Engineer: The target is the type I-E CRISPR-associated protein Cse2/CasB from Salinibacter.

Target sequence: MSTESQTEADWDNLTDGLWQMYERLGNGDQAELRRGLPSEPFWRMLGYIGREDVHEDDLSKWQTLIQCIALSGYEGTPFGVALWRMGASEERPEQPGYSKQRLKRLLEADDDQLPTLLRHTAKQMRSADQSANWNAARKLLFYDGDSAEKARLRIAQQYYTYTTHSNQDDSTDE

Starting nanobody, numbered sequentially: EVQLVESGGGVVQPGGSLRLSCVASRINVRFFPIAWYRQTPGNQRDWLATINILGKTDYADSVKGRFTVSRDNAKNTVYLQMNSLRPEDTALYYCRDEFLGYWGQGTLVTVSS

Folding the sequences together gives this model.
């Protein structure tokens, strides 16, 4: 029961932790991270994850993830729900803010396409003042096989079932 | 502002045990690397142990096997369990937020017969 089962839960909270660290940085450091720069604050954040868990082959994935969090912010809203409701207005409540075509492209992206599509998504979210739980995107970036497929299916489920229920409230507090 | 408050220090005989607590406010210990240090008079603070944001722990050679760092997220508290204490463990013990650099005020541990 020591670090192995606790480690899975800790990884699921990592994107929240990266945001907590980001919020404590000064304005200049935050601006560098929003630009995706591998500057001092980027390396400092990675240093506290641990050398054995930050592989050099994954540095571009870490750059993407941290940039996305810096751009859009973090909150407990599930990623697929955030995609649906970003920028939604009372004028068109049945239309998603993030289009179904964009979602399909994101979920079908390969390793070469995914970082660019996530950065574009984060910029769109920033323009819409929408934050999200970025753990799902972390799984898209870092996992493959069945684990990545589970992440894709969960994002799709969140996105598509939000409209089906006509939810009164997204219950963002838990 | 971030505050860290240590407690649990006291006088103990050699071979004894103590558990120190570091209660944090204005940060969530879940998301920040928290470390323990100790200091004897006239010396620099020595790093002892760290628990990082993934819950992984690291220890100085001098305490490995005798000291254990852990955390309780519900109480926003990091612990240092100290076993097999020796007189040379006598020191003022501090916790520190390694990312932001905030220190606690310290708690005194005295190991003497």

Analyst: Every structure and binding outcome here is a computed prediction, and none has been measured.

Engineer: What does N52R do in the binder's CDR2?

Analyst: It is predicted to be beneficial and becomes the running best. Asparagine hydrogen-bonds to the backbone of target I49. Arginine keeps that bond, lies against target Y48 and forms a salt bridge with target E52. Its length and positive charge seem to suit the acidic loop just past the helix.

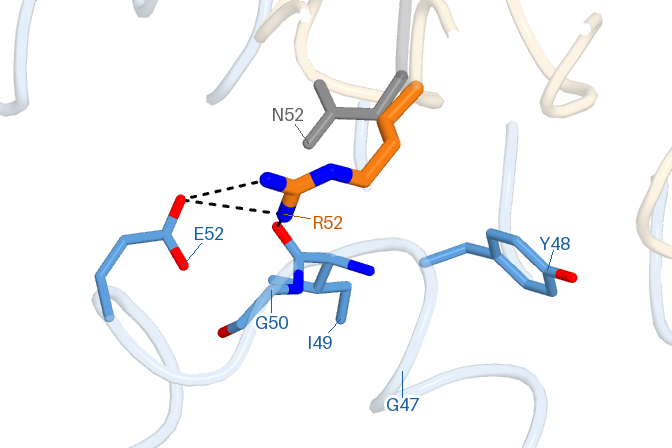
N52R beside target Y48, I49 and E52, with the old side chain gray, the new one orange and target residues blue. Throughout, dashed lines are the polar contacts of just the one model drawn; some don't hold up in repeat predictions, and the text doesn't count them.

Engineer: What about K56S, also in CDR2?

Analyst: That mutant ranks lower. Lysine forms a salt bridge with target E52, whereas the short, uncharged serine only grazes the loop. Binder R52 also loses its bonds to target I49 and E52, so the lysine may help hold this whole patch together.

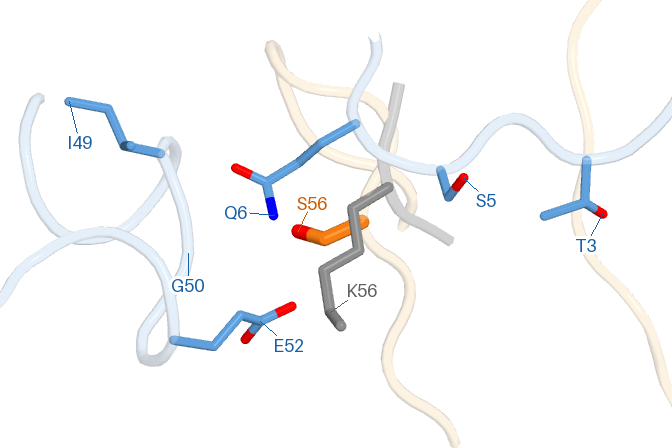
K56S with target I49, G50 and E52.

Engineer: How does I27S+F99Y fare?

Analyst: It is expected to hurt badly. In CDR1, I27 only brushes target R24, and serine makes no lasting contact. In CDR3, F99 nestles among target M21, L25, R44, M45 and Y48, with a backbone hydrogen bond to R44. Tyrosine bonds to the M21 backbone instead and loses L25, R44 and M45. This pair alone cannot separate the two effects.

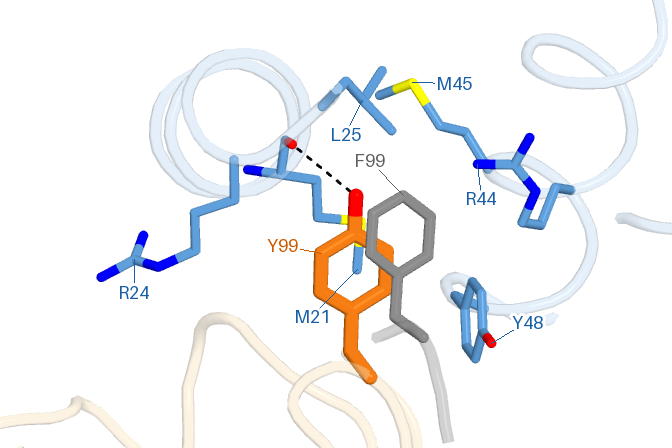
F99Y among target M21, R24, L25, R44, M45 and Y48.

Engineer: And F99Y by itself?

Analyst: It also ranks far lower, so I27S is not needed for a large drop. Tyrosine again bonds to the backbone of target M21 and gives up L25, R44 and M45. The added hydroxyl probably keeps the ring from settling into this largely hydrophobic pocket, and the new hydrogen bond does not compensate.

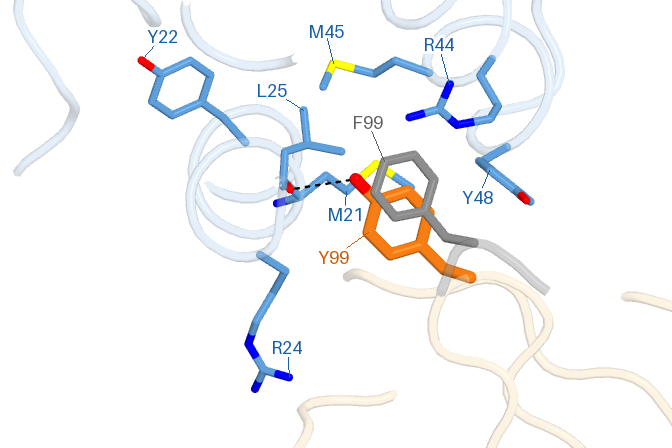
F99Y with target M21, L25, R44, M45 and Y48.

Engineer: What happens with F32Y in CDR1?

Analyst: The prediction is strongly deleterious. Phenylalanine rests against target Q20, M21 and R24, along one helix. With tyrosine, the binder cannot be placed reliably, so there are no new contacts to interpret. The site may need a close nonpolar fit that the hydroxyl disturbs.

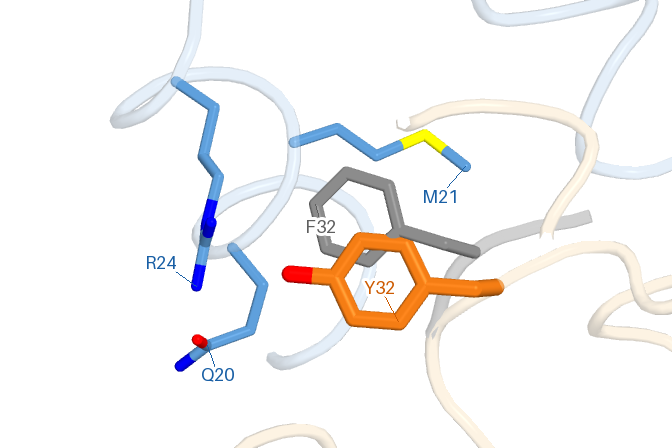
F32Y near target Q20, M21 and R24.

Engineer: What comes of I27Y+E98Y?

Analyst: This mutant ranks below the running best. Tyrosine at binder position 27 finds no stable partner, losing isoleucine's faint contact with target R24. In CDR3, Y98 still touches target Y48 but lacks the backbone hydrogen bond E98 makes there. Binder R26 also loses its bond to target R24. Either mutation could be responsible.

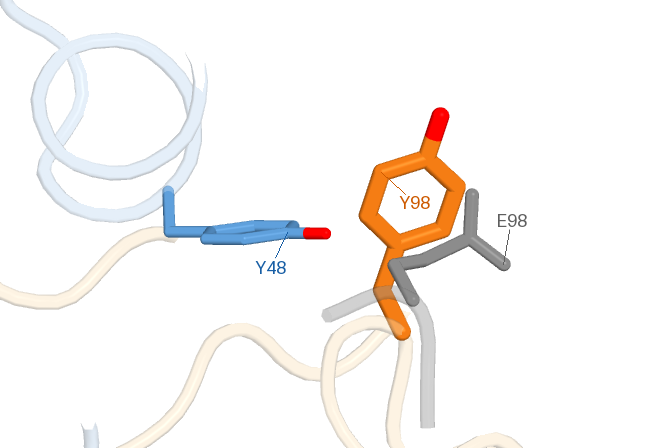
E98Y next to target Y48.

Engineer: How about I53F in CDR2?

Analyst: It is expected to help, and it joins N52R in the running best. Isoleucine touches target L14, G17, M21 and I49, while phenylalanine lies against L14 and Y48. Binder R30 gains a salt bridge with target D10. The broad ring may fit better between the two helices, although the contacts alone do not establish that.

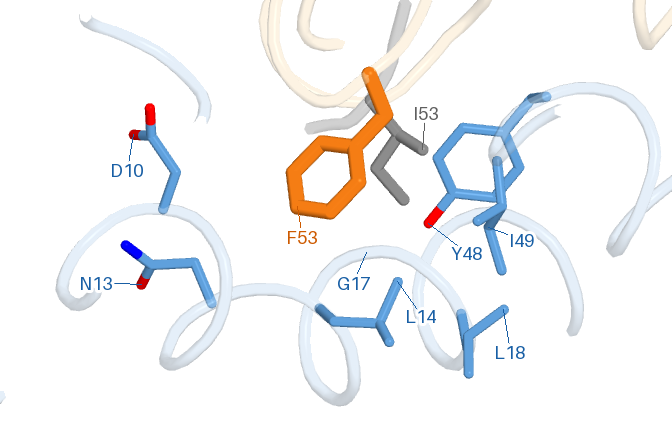
I53F among target L14, G17, Y48 and I49.

Engineer: What does F31R do in CDR1?

Analyst: It is predicted to be highly deleterious. Phenylalanine covers target N13, G17 and Q20, and the arginine mutant has no dependable docked position. Glycine leaves a flat spot on a helix, which plausibly suits an aromatic face better than a flexible, charged chain.

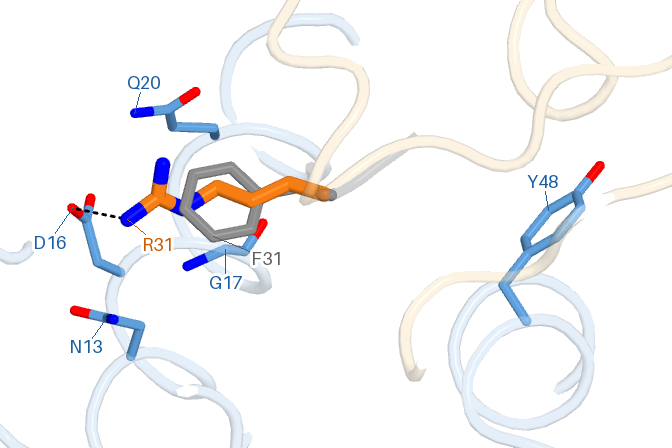
F31R near target N13, G17 and Q20.

Engineer: And P33K, further along that loop?

Analyst: It ranks much lower. Proline sits against the ring of target Y48, and with lysine the placement of the binder becomes uncertain. A compact, rigid residue probably both shapes CDR1 and fits beside that ring, while lysine brings length, flexibility and charge.

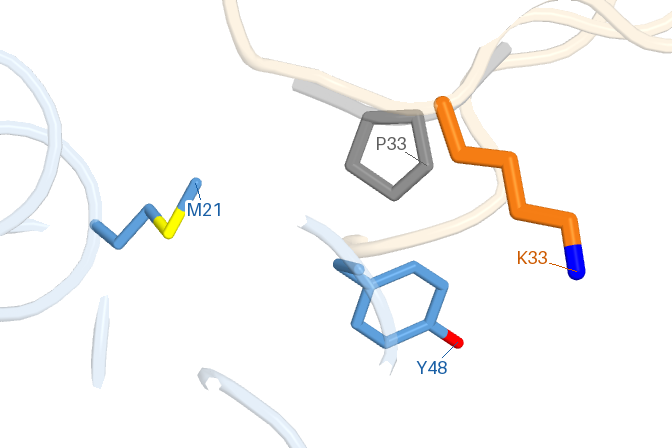
P33K with target M21 and Y48.

Engineer: What about F31S?

Analyst: Serine is expected to hurt, though less than arginine. It keeps contact with target G17 but loses phenylalanine's reach to N13 and Q20, and binder R30 loses its salt bridge with target D10. A small residue apparently fits but leaves much of the helix face uncovered.

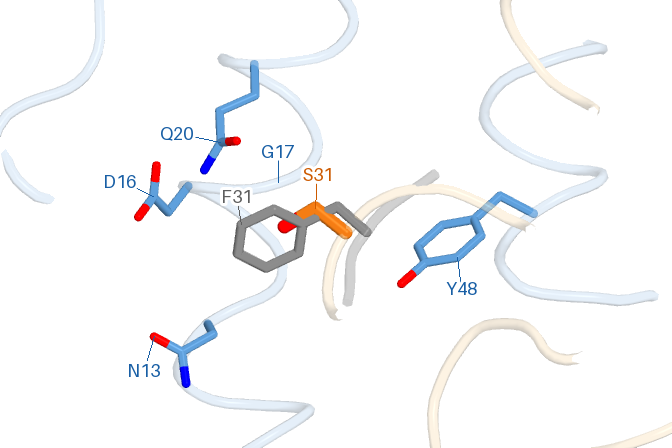
F31S beside target N13, G17 and Q20.

Engineer: Where does N28D+E98D land?

Analyst: It ranks higher, and both mutations enter the running best. In CDR1, position 28 only skims target Q20 before and after. Binder E98 has no persistent target contact since I53F, and D98 has none either. Binder R30 trades its salt bridge with target D10 for a backbone hydrogen bond to Y48. The gain may come indirectly through loop shape, and neither mutation can be credited alone.

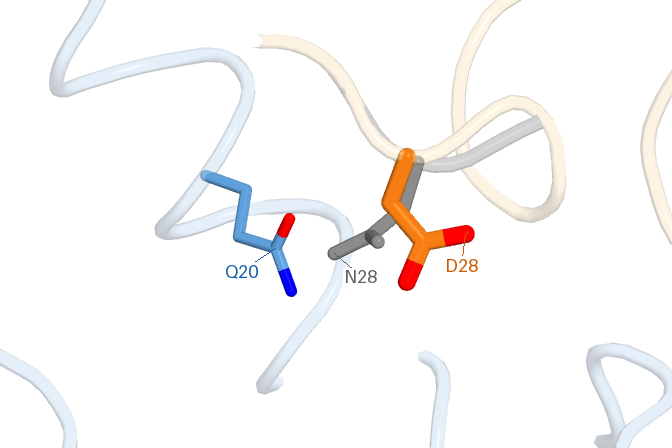
N28D near target Q20.

Engineer: How does F31E+L54F do?

Analyst: The pair is predicted to be severely deleterious. In the running best, F31 covers target A9, N13, G17 and Q20, while L54 in CDR2 leans on target D10 and W11. The mutant yields no trustworthy binding arrangement. Losing the ring at 31 fits the earlier results, but extra bulk at 54 could also contribute.

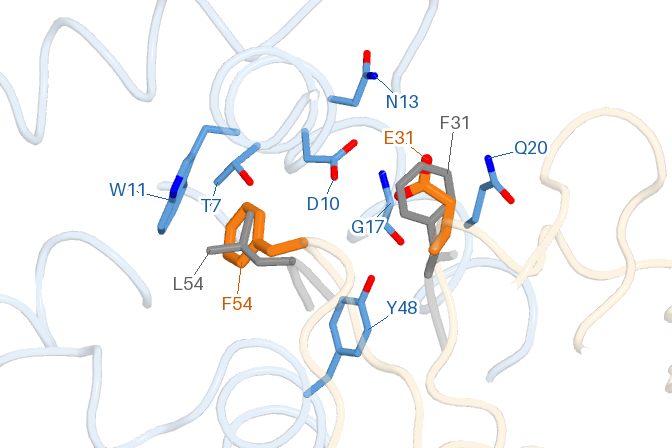
F31E and L54F with target D10, W11, N13, G17 and Q20.

Engineer: What about D28E+F31W?

Analyst: That ranks far lower. Binder position 28 loses its marginal contact with target Q20. Tryptophan keeps target N13, G17 and Q20 and swaps A9 for D16, but the binder shifts, and its R30 loses the bond to target Y48. The larger ring may displace CDR1, though its effect is not separated from that of D28E.

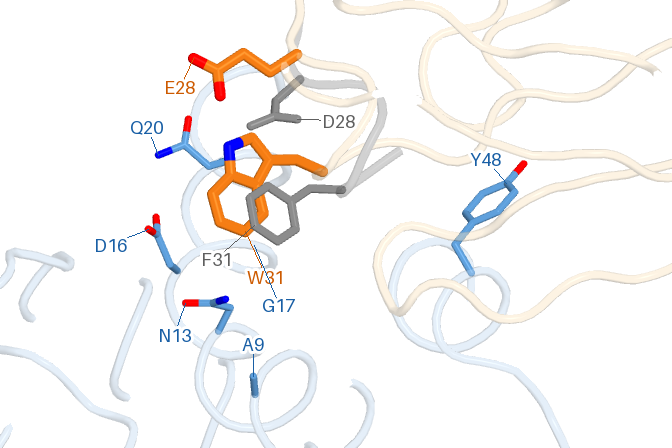
F31W and D28E with target A9, N13, D16, G17 and Q20.

Engineer: What does R52N+K56R give?

Analyst: It is expected to hurt substantially. Binder N52 retains the hydrogen bond to the backbone of target I49 but gives up Y48 and the E52 salt bridge. Binder R56, like lysine, pairs with target E52 and D53, yet the binder moves. Undoing N52R is a plausible cause, but K56R has no separate comparison.

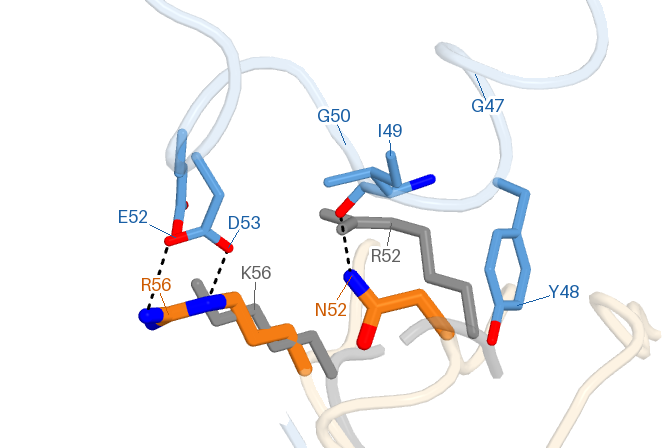
R52N and K56R beside target Y48, I49, E52 and D53.

Engineer: And L100M in CDR3?

Analyst: It is predicted to be deleterious. Both side chains rest against target R24, so the local contact does not explain the drop. Elsewhere, binder D98 and F99 gain contacts with target Y48, while R30 and F53 lose their backbone hydrogen bonds to it. Branched leucine may steady the arrangement better than flexible methionine.

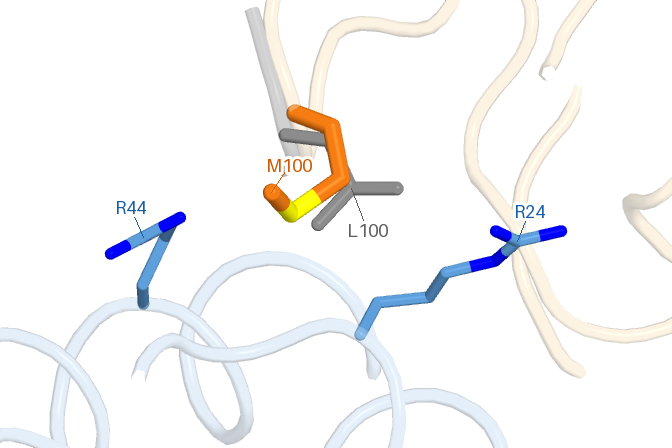
L100M with target R24 and R44.

Engineer: How does F53Y+L54M compare?

Analyst: It ranks lower. In the running best, F53 reaches target A9, D10, W11, L14, Y48 and I49, and its backbone bonds to that of Y48. Tyrosine hydrogen-bonds to the backbones of D10 and L14 but loses the Y48 side of the site. Binder M54 keeps leucine's contacts with target D10 and W11. That points toward the hydroxyl, without isolating it.

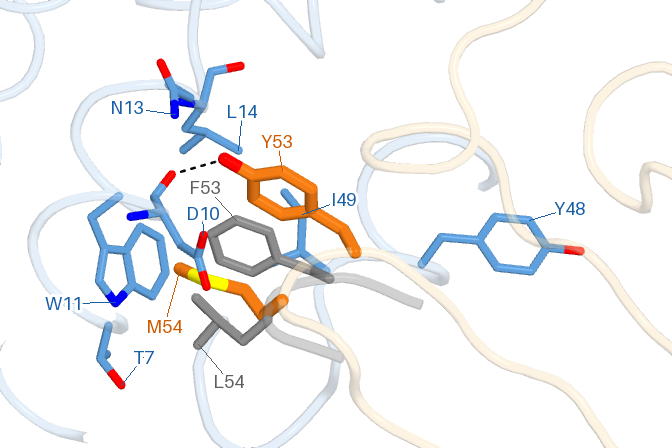
F53Y and L54M among target D10, W11, L14, Y48 and I49.

Engineer: What happens with F32L+F53N?

Analyst: A large deleterious effect is predicted. The mutations remove the binder's ring against target Q20 and M21 and its ring spanning target L14 and Y48, and no reliable complex emerges. Smaller side chains probably leave gaps, but the pair does not show which matters more.

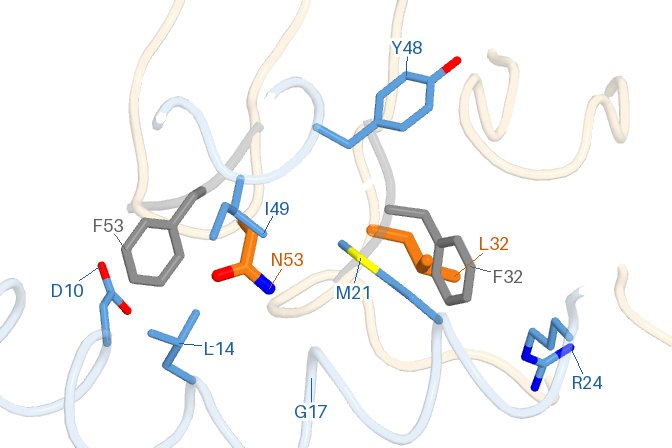
F32L and F53N with target L14, M21, Y48 and I49.

Engineer: And F32L alone?

Analyst: It too is expected to hurt greatly, even with binder F53 intact. Leucine loses target Q20 and M21 and only grazes R24 and Y48, while binder F31 loses target Q20. Together with F32Y, this suggests that neither hydrophobicity nor aromaticity is enough, and that phenylalanine's particular shape matters.

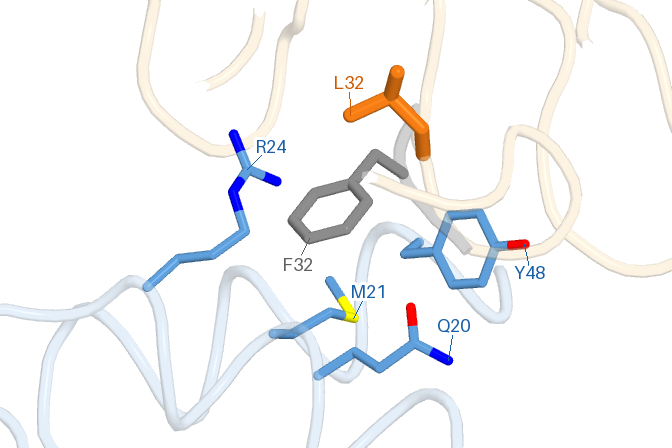
F32L near target Q20, M21, R24 and Y48.

Engineer: Which design is best overall?

Analyst: The one carrying N28D+N52R+I53F+E98D. It ranks far higher than the start, and its interface is predicted with confidence.

Final sequence: EVQLVESGGGVVQPGGSLRLSCVASRIDVRFFPIAWYRQTPGNQRDWLATIRFLGKTDYADSVKGRFTVSRDNAKNTVYLQMNSLRPEDTALYYCRDDFLGYWGQGTLVTVSS

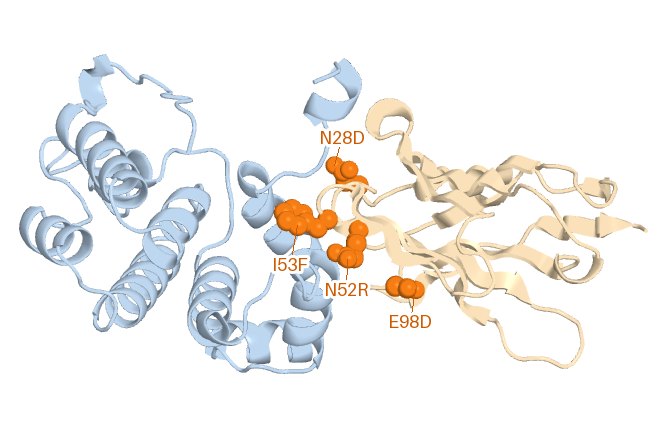
The final complex, with the target pale blue, the binder pale orange and side chains that differ from the start as orange spheres.

Engineer: What does this target want from a binder?

Analyst: The predictions favor phenylalanines fitted closely to its helices. Binder F31 covers the flat spot at target G17, F32 meets Q20 and M21, F53 spans L14 and Y48, and F99 fills the pocket of M21, L25, R44 and M45. Around them, the binder does best with P33 against target Y48, L54 by W11 and L100 against R24.

They also favor long, positive side chains at binder positions 52 and 56, facing target E52 and D53. Aspartates at binder positions 28 and 98 are favored as a pair, despite making little direct contact.

The changes to avoid are an added hydroxyl at binder position 32 or 99, a smaller side chain at 31, 32 or 56, and a long, charged one at 31 or 33. Tyrosine at 53 and tryptophan at 31 are also suspect, though each appears only alongside another mutation. In these models, a new hydrogen bond does not make up for losing a well-seated ring.